# A nanobody against a WGR domain-containing protein

Our target is a WGR domain-containing protein from *Anaerostipes hadrus*.

Target sequence: MLIMLKEEDRVINTQCISEIFIRYDNKKCEYDLICTLNQAVSGCNQKVLGRFESQEDAAAILENIVNQYGRGQRIYKMGKK

Starting nanobody, numbered sequentially along the chain: QVQLVESGGGLVQAGGSLRLSCAASGSIDIVLPYGWYRQAPGKERELVAAIFVDNDYTYYADSVKGRFTISRDNAKNTVYLQMNSLKPEDTAVYYCAALDDYTFKNYWGQGTQVTVSS

In silico complex, binder last:
């Protein structure tokens, strides 16, 4: 499945992702939905898919990603224009 | 600029049912899911249920699975929460929320009180 990050003009292939998880950022006071890439890019192997005000919002989005993958969806869009 | 107006709250006996409604207006094209949150006295606001606009995928908190059902009517831009088998612990102010797909921040309604008596 391709995850489209429309805000960044970027696409991530889920075959290149080892995990997706939620992490709280104490400095920004937000919950980040993060993917870990199989191979580091510029010394970093993590990409933020979205930043949320609550853990539950991030969890609902993560469940939707997993559900669309399980249904054979080929493209998942993170964010709109 | 999304406006949300909740209705349908009230007093009900344990084991009873209520249906909440949330009328959405304004720039609703930006909404990724609609959600129902609740806040009981002395507790943090928690997500109860969400429905995704593009694919109708639904999310539920474990505490309400099998009892609550979220749905939407696209023609009326209205989101519903059917609450069955209500318990006193469901007593809270229920808020409709619309998650902005661009910023991932919520627009909030004013809230509607649900009180479940034993």
């Amino acid at each position: 499945m391709l995850i489209m990050l429309k805000e960044e003009d970027r696409v991530i292939n889920t075959q290149c992702i080892s995990e997706i998880f939620i992490r709280y950022d104490n400095k920004k006071c937000e919950y980040d939905l993060i993917c870990t890439l199989n191979q580091a890019v510029s010394g970093c192997n993590q990409k933020v898919l979205g930043r949320f005000e609550s853990q539950e919002d991030a969890a609902a989005i993560l469940e939707n990603i997993v559900n669309q993958y399980g249904r054979g969806q080929r493209i998942y869009k993170m964010g709109k224009k | 600029q999304v406006q949300l107006v909740e209705s349908g709250g009230g007093l009900v006996q344990a084991g009873g049912s209520l249906r909440l409604s949330c009328a959405a207006s304004g720039s609703i094209d930006i909404v990724l899911p609609y959600g129902w949150y609740r806040q009981a006295p002395g507790k943090e606001r928690e997500l109860v249920a969400a429905i995704f606009v593009d694919n109708d995928y639904t999310y539920y908190a474990d505490s309400v699975k099998g009892r609550f059902t979220i749905s939407r009517d696209n023609a009326k831009n209205t989101v519903y929460l059917q609450m069955n088998s209500l318990k006193p612990e469901d007593t809270a102010v229920y808020y409709c929320a619309a998650l902005d797909d661009y910023t991932f921040k919520n627009y909030w309604g004013q809230g509607t009180q649900v009180t479940v008596s034993s």

Every structure and outcome here is a model's prediction, and none comes from an experiment.

## The binder's aromatic side chains

We begin with two binder mutations together, Y to G at position 57 and F to L at position 104. Predicted binding afterwards is greatly reduced. In the starting design, Y57 in CDR2 lies against the target's helical residues E63, N64 and N67 and hydrogen-bonds to E63. F104 in CDR3 rests on the target's G50, F52, M78 and G79. With both rings gone, the model cannot place the binder reliably, and we cannot apportion the blame.

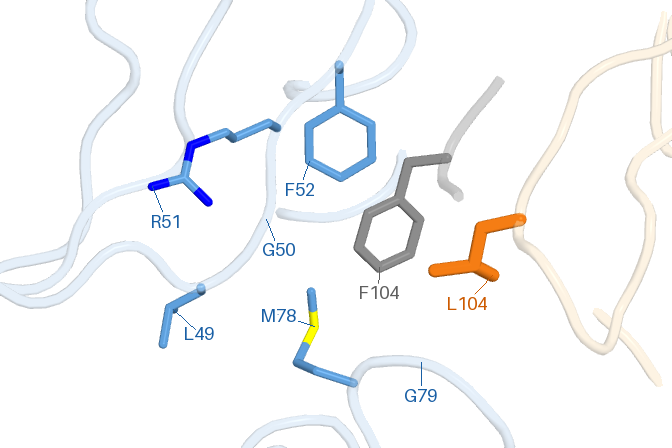
F to L at position 104, laid onto the earlier pose near target G50, F52, M78 and G79, with the old side chain gray, the new one orange and target residues blue. Only one of the repeated predictions is pictured each time, with dashes for its possible hydrogen bonds; the text goes by what most predictions agree on, which may be fewer bonds.

Next come F to L at position 52 and Y to N at position 57. We can label this pair strongly affinity-reducing in the prediction. The binder's F52, also in CDR2, normally covers target A60, I61 and N64, so two rings leave the same helix at once. No dependable pose remains.

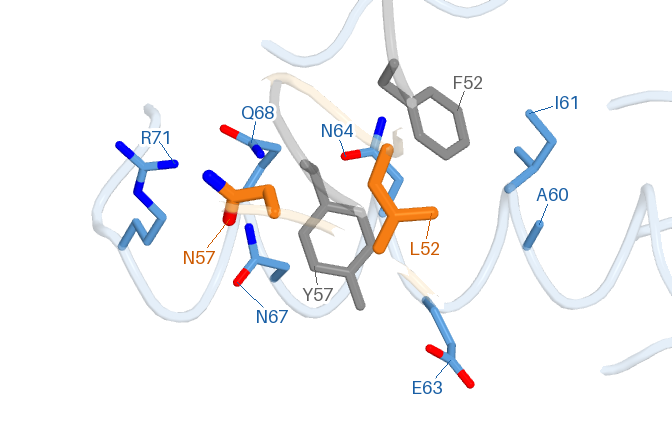
F to L at position 52 and Y to N at position 57, laid onto the earlier pose beside target A60, I61, E63, N64 and N67.

With only F to N at position 52, the binder is expected to hold the target far more loosely. Again the model finds no convincing placement. A small polar amide is probably a poor cover for the nonpolar side chains of target A60 and I61.

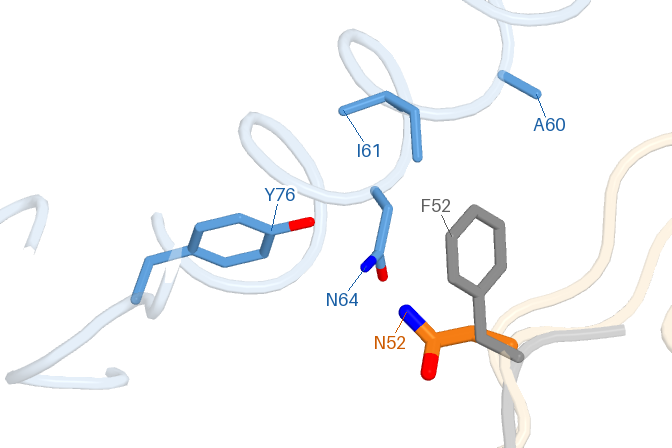
F to N at position 52, laid onto the earlier pose near target A60, I61 and N64.

Applied alone, F to L at position 52 is predicted to be highly detrimental. Leucine keeps the hydrophobic character, yet the pose is still uncertain, which suggests that the ring's size or shape matters too.

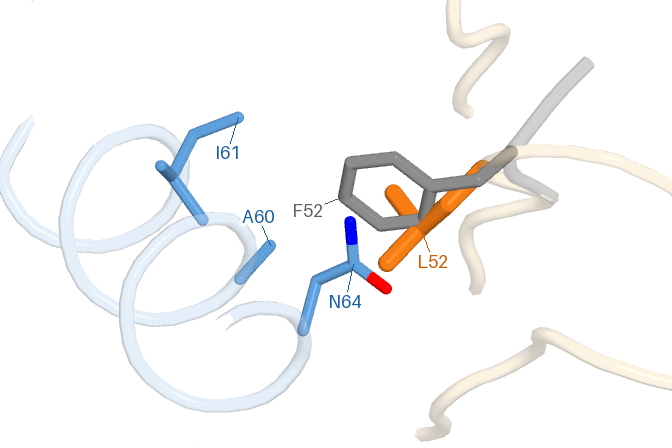
F to L at position 52, laid onto the earlier pose by target A60, I61 and N64.

If we introduce Y to F at position 57, the computed verdict is an improvement, and this becomes the working design. The hydrogen bond to target E63 goes, while the ring stays against E63, N64 and N67. Apparently the packing is what counts. A hydroxyl must give up water to bond with a partner, so such a bond need not bring a net gain.

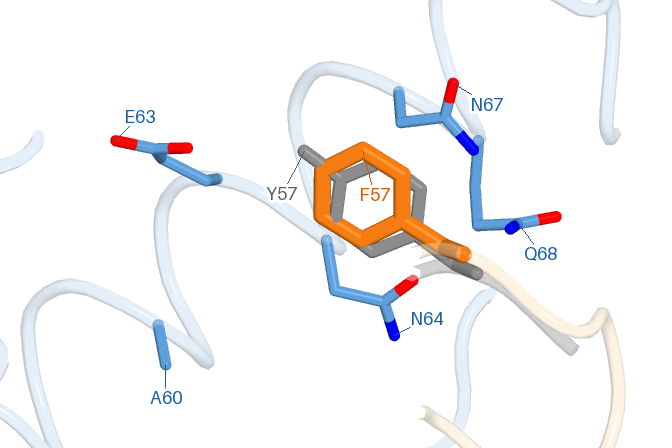
Y to F at position 57, with target E63, N64 and N67.

Now consider F to L at position 57: modelled binding worsens sharply. The ring's contacts with those three target residues give way to an unresolved pose. A branched side chain may be unable to span this stretch of helix as a flat ring does.

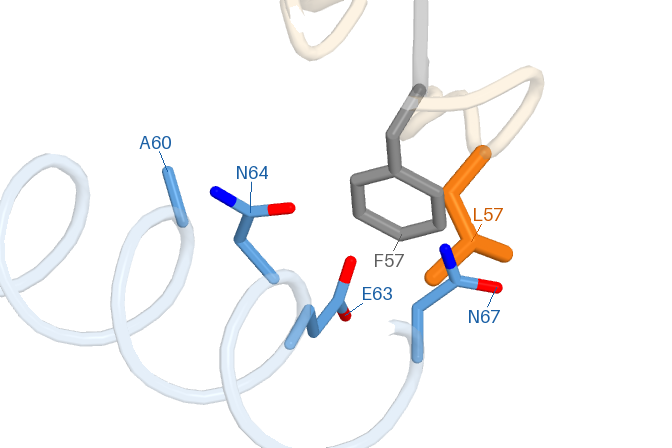
F to L at position 57, beside target E63, N64 and N67.

## The CDR1 loop

After I to S at position 30, predicted binding is much reduced. The binder's I30 has no lasting contact with the target, yet the serine mutant cannot be placed with confidence. The contacts do not explain this, though isoleucine may support the loop's shape.

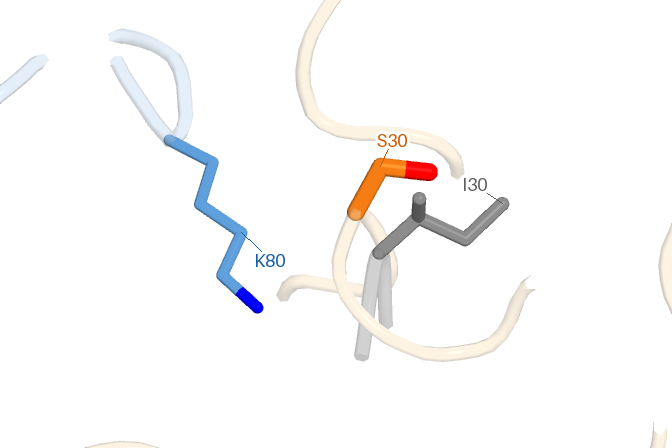
I to S at position 30, with target K80.

For P to T at position 33, the predicted label is affinity-enhancing, and the working design now carries both T33 and F57. Neither proline nor threonine touches the target steadily here, and the binder's L99 even loses its packing against target I61. The contacts offer no reason for the gain. Perhaps releasing proline's backbone constraint lets the loop settle differently.

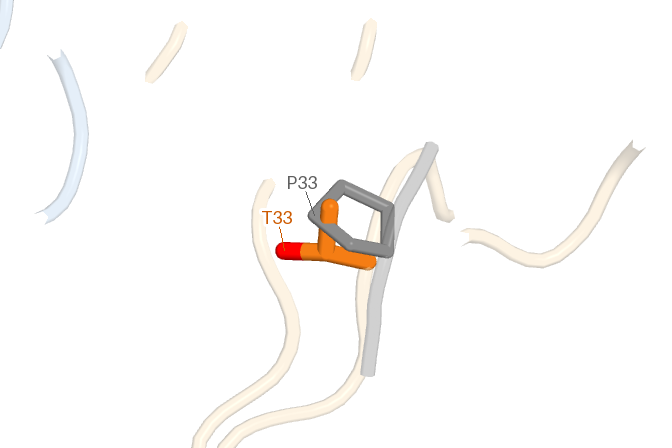
P to T at position 33, with no target residue close enough to be drawn.

## CDR3 and its neighbors

Once we combine Y to F at position 102 with F to N at position 104, the binder is expected to bind more loosely. Position 102 loses its contact with target K80. N104 hydrogen-bonds to target K6 and the backbone of R51 and still touches the target's F52, but it leaves G50, M78 and G79. The binder's D101 gains a salt bridge to target K6 while losing its backbone-to-backbone bond with K80. The new polar contacts seem not to repay the losses, although neither mutation is isolated.

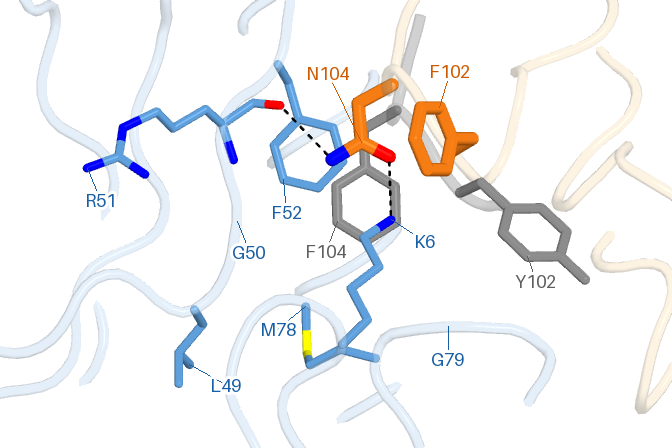
F to N at position 104 and Y to F at position 102, with target K6, G50, R51, F52, M78 and G79.

Applied together, F to Y at position 57 and Y to D at position 102 are predicted to be detrimental. Y57 recovers its hydrogen bond to target E63, while D102 trades packing on target K80 for a backbone hydrogen bond to K6. The binder's N55 also loses its bond to target N64. The result fits the earlier preference for F57, but D102 may contribute.

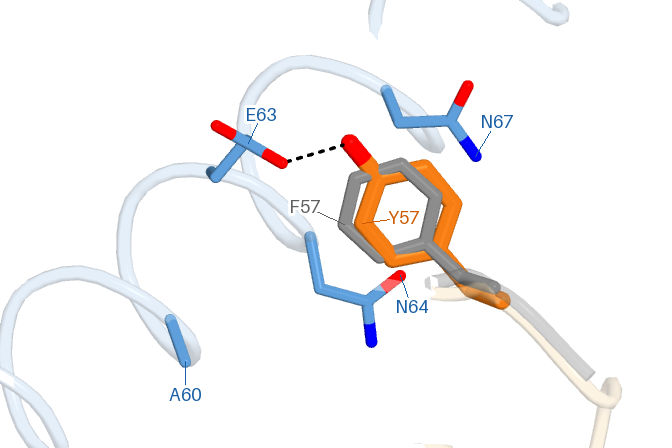
F to Y at position 57, against target E63, N64 and N67.

Introduce L to F at position 99, and the computed verdict is severe impairment. The binder's leucine only grazes the target's F52, D57 and I61, and with phenylalanine there is no reliable pose. Light contact evidently need not mean spare room, and the larger ring may crowd the interface.

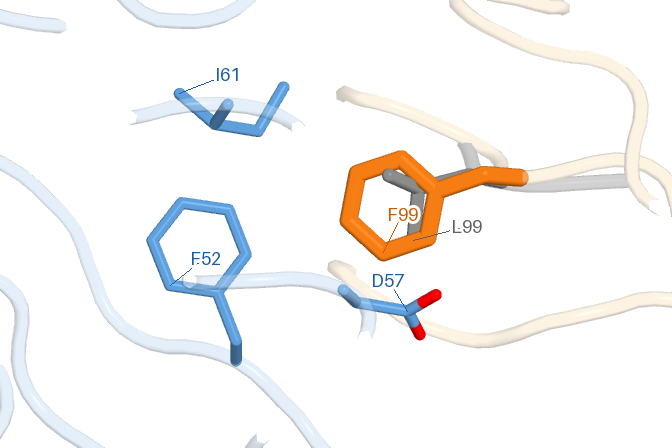
L to F at position 99, near target F52, D57 and I61.

## CDR2 along the target helix

We return to F to L at position 52, now alongside T33 and F57, and predicted binding worsens greatly. This time we have a pose to inspect. Leucine reaches target N64 but no longer packs against A60 or I61. CDR3 also shifts, gaining contacts with target K6 and losing some with G79 and K80. Incomplete coverage of the helix is a plausible cause.

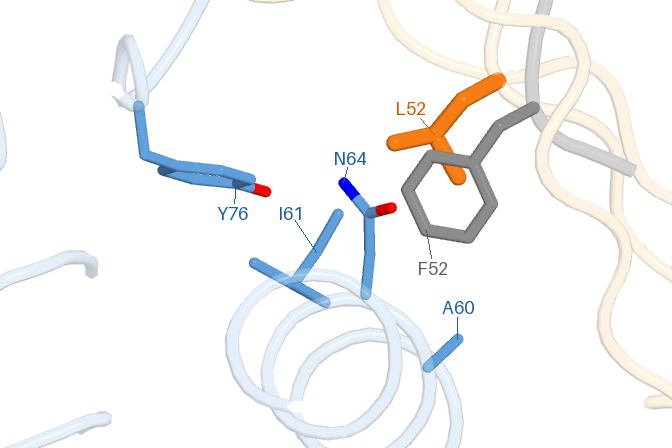
F to L at position 52, with target A60, I61 and N64.

Binding after F to M at position 52 is also predicted to fall steeply. Methionine does reach target A60, I61 and N64, although the binder's D101 loses its backbone-to-backbone bond with target K80 and Y102 loses its packing there. Touching the same residues is apparently insufficient. A rigid ring may fix the binder's position in a way that a flexible chain cannot.

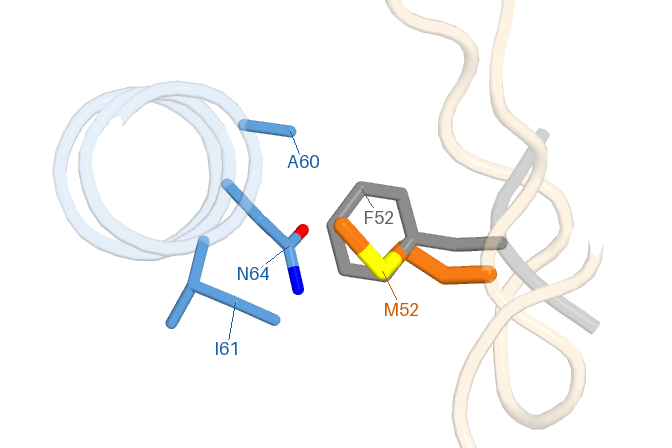
F to M at position 52, against target A60, I61 and N64.

The model marks F to K at position 52 as strongly affinity-reducing. It yields no trustworthy pose. Lysine lacks the ring and would bring a charge to the largely nonpolar patch at target A60 and I61.

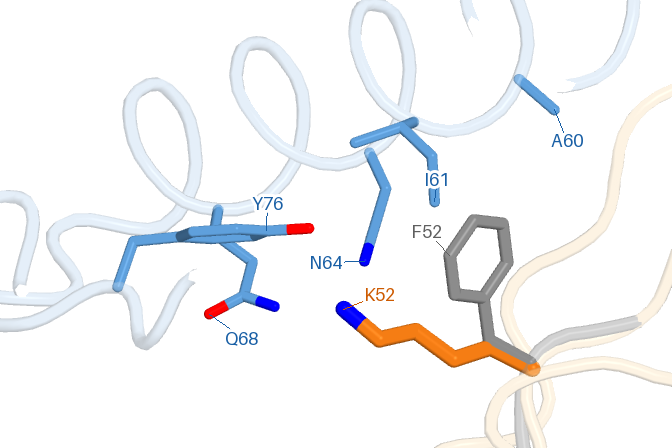
F to K at position 52, laid onto the earlier pose near target A60, I61 and N64.

With F to E at position 57, the binder is expected to bind far more weakly. Its placement becomes uncertain. Glutamate removes the flat surface lying on the helix, and its negative charge may also repel target E63.

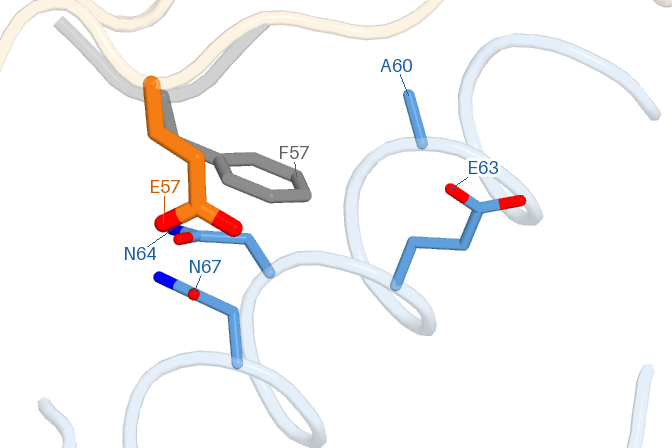
F to E at position 57, laid onto the earlier pose beside target E63, N64 and N67.

## The target's strands, helix and tail

On its own, F to S at position 104 is predicted to be very harmful to binding. Like asparagine, serine hydrogen-bonds to target K6 and the R51 backbone and touches the target's F52, while giving up G50, M78 and G79. This single mutation suggests that the site needs bulk. Glycines have no side chain, so they leave flat surfaces that a ring can cover well.

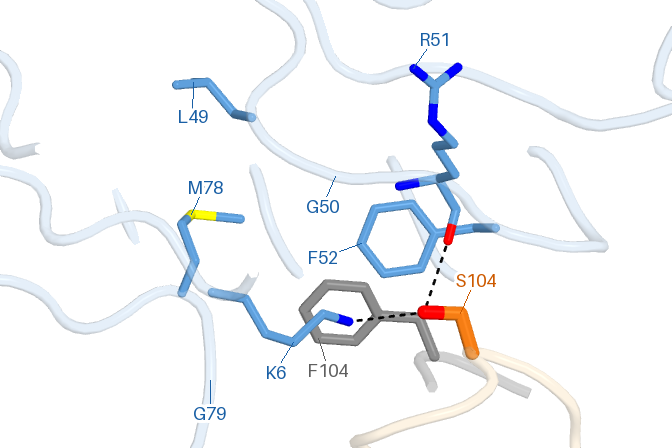
F to S at position 104, with target K6, G50, R51, F52, M78 and G79.

If we introduce Y to T at position 59 and D to G at position 101, the computed verdict is an improvement, and both join the working design. In CDR2, T59 keeps the contact with target A60 and replaces tyrosine's packing on E63 with a hydrogen bond. G101 gives up aspartate's packing on target G79 and K80 but keeps the backbone-to-backbone bond with K80, which needs no side chain. Elsewhere, the binder's D54 gains a salt bridge to K80 and F104 reaches K6, while a few contacts disappear, including binder L32 on target I61. We cannot credit either mutation alone.

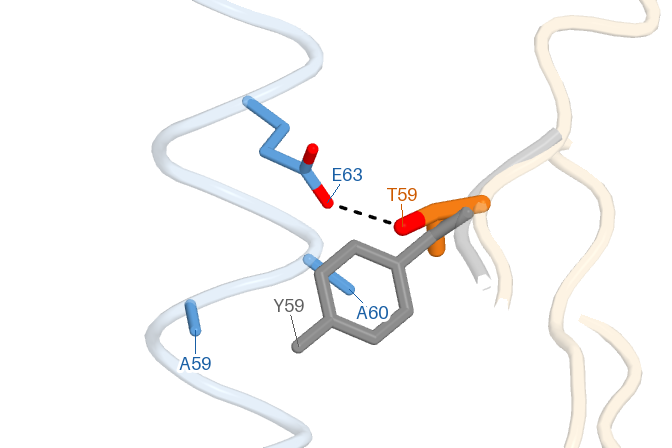
Y to T at position 59, with target A60 and E63.

Take G to M at position 101: predicted binding worsens. Methionine retains the backbone bond and adds packing against target K80, but the salt bridge from the binder's D54 to that lysine is lost. The added bulk may keep K80 from its charged partner.

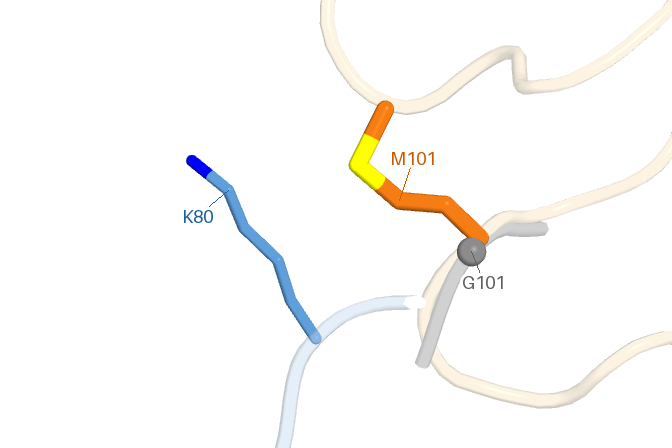
G to M at position 101, beside target K80.

## The whole interface

The best design overall carries T33, F57, T59 and G101. It is predicted to bind far better than the starting nanobody, and its interface is modelled with confidence.

Final sequence: QVQLVESGGGLVQAGGSLRLSCAASGSIDIVLTYGWYRQAPGKERELVAAIFVDNDFTTYADSVKGRFTISRDNAKNTVYLQMNSLKPEDTAVYYCAALDGYTFKNYWGQGTQVTVSS

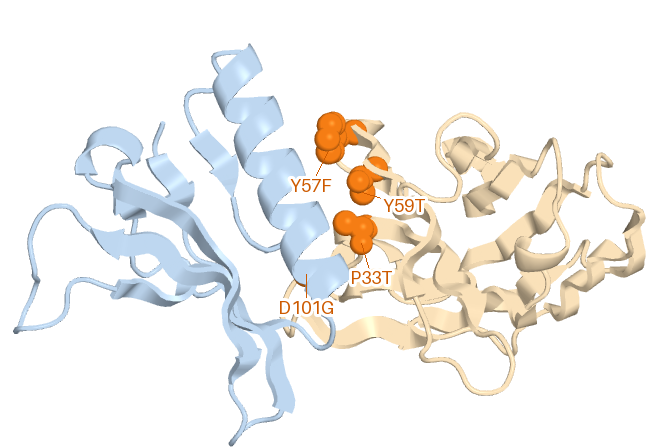
The whole final complex, with the target pale blue, the binder pale orange and the side chains that differ from the start as orange spheres.

So what does this target want? The predictions favor three phenylalanines on the binder. F52 covers target A60, I61 and N64, F57 lies along E63, N64 and N67, and F104 rests on the patch formed by the target's G50, F52, M78 and G79.

Around those rings, they favor threonine at position 33 and the pairing of T59 with G101. That design holds target K80 through the binder's G101 backbone, a salt bridge from D54 and packing by Y102. The binder's Y37 and N106 hydrogen-bond to target D57, and N55 to target N64, although these three positions are untested.

The predictions argue against replacing the three rings with aliphatic, polar or charged side chains, even when new hydrogen bonds appear. They also discourage phenylalanine at position 99, methionine at position 101 and serine at position 30, where isoleucine appears to matter without steadily touching the target.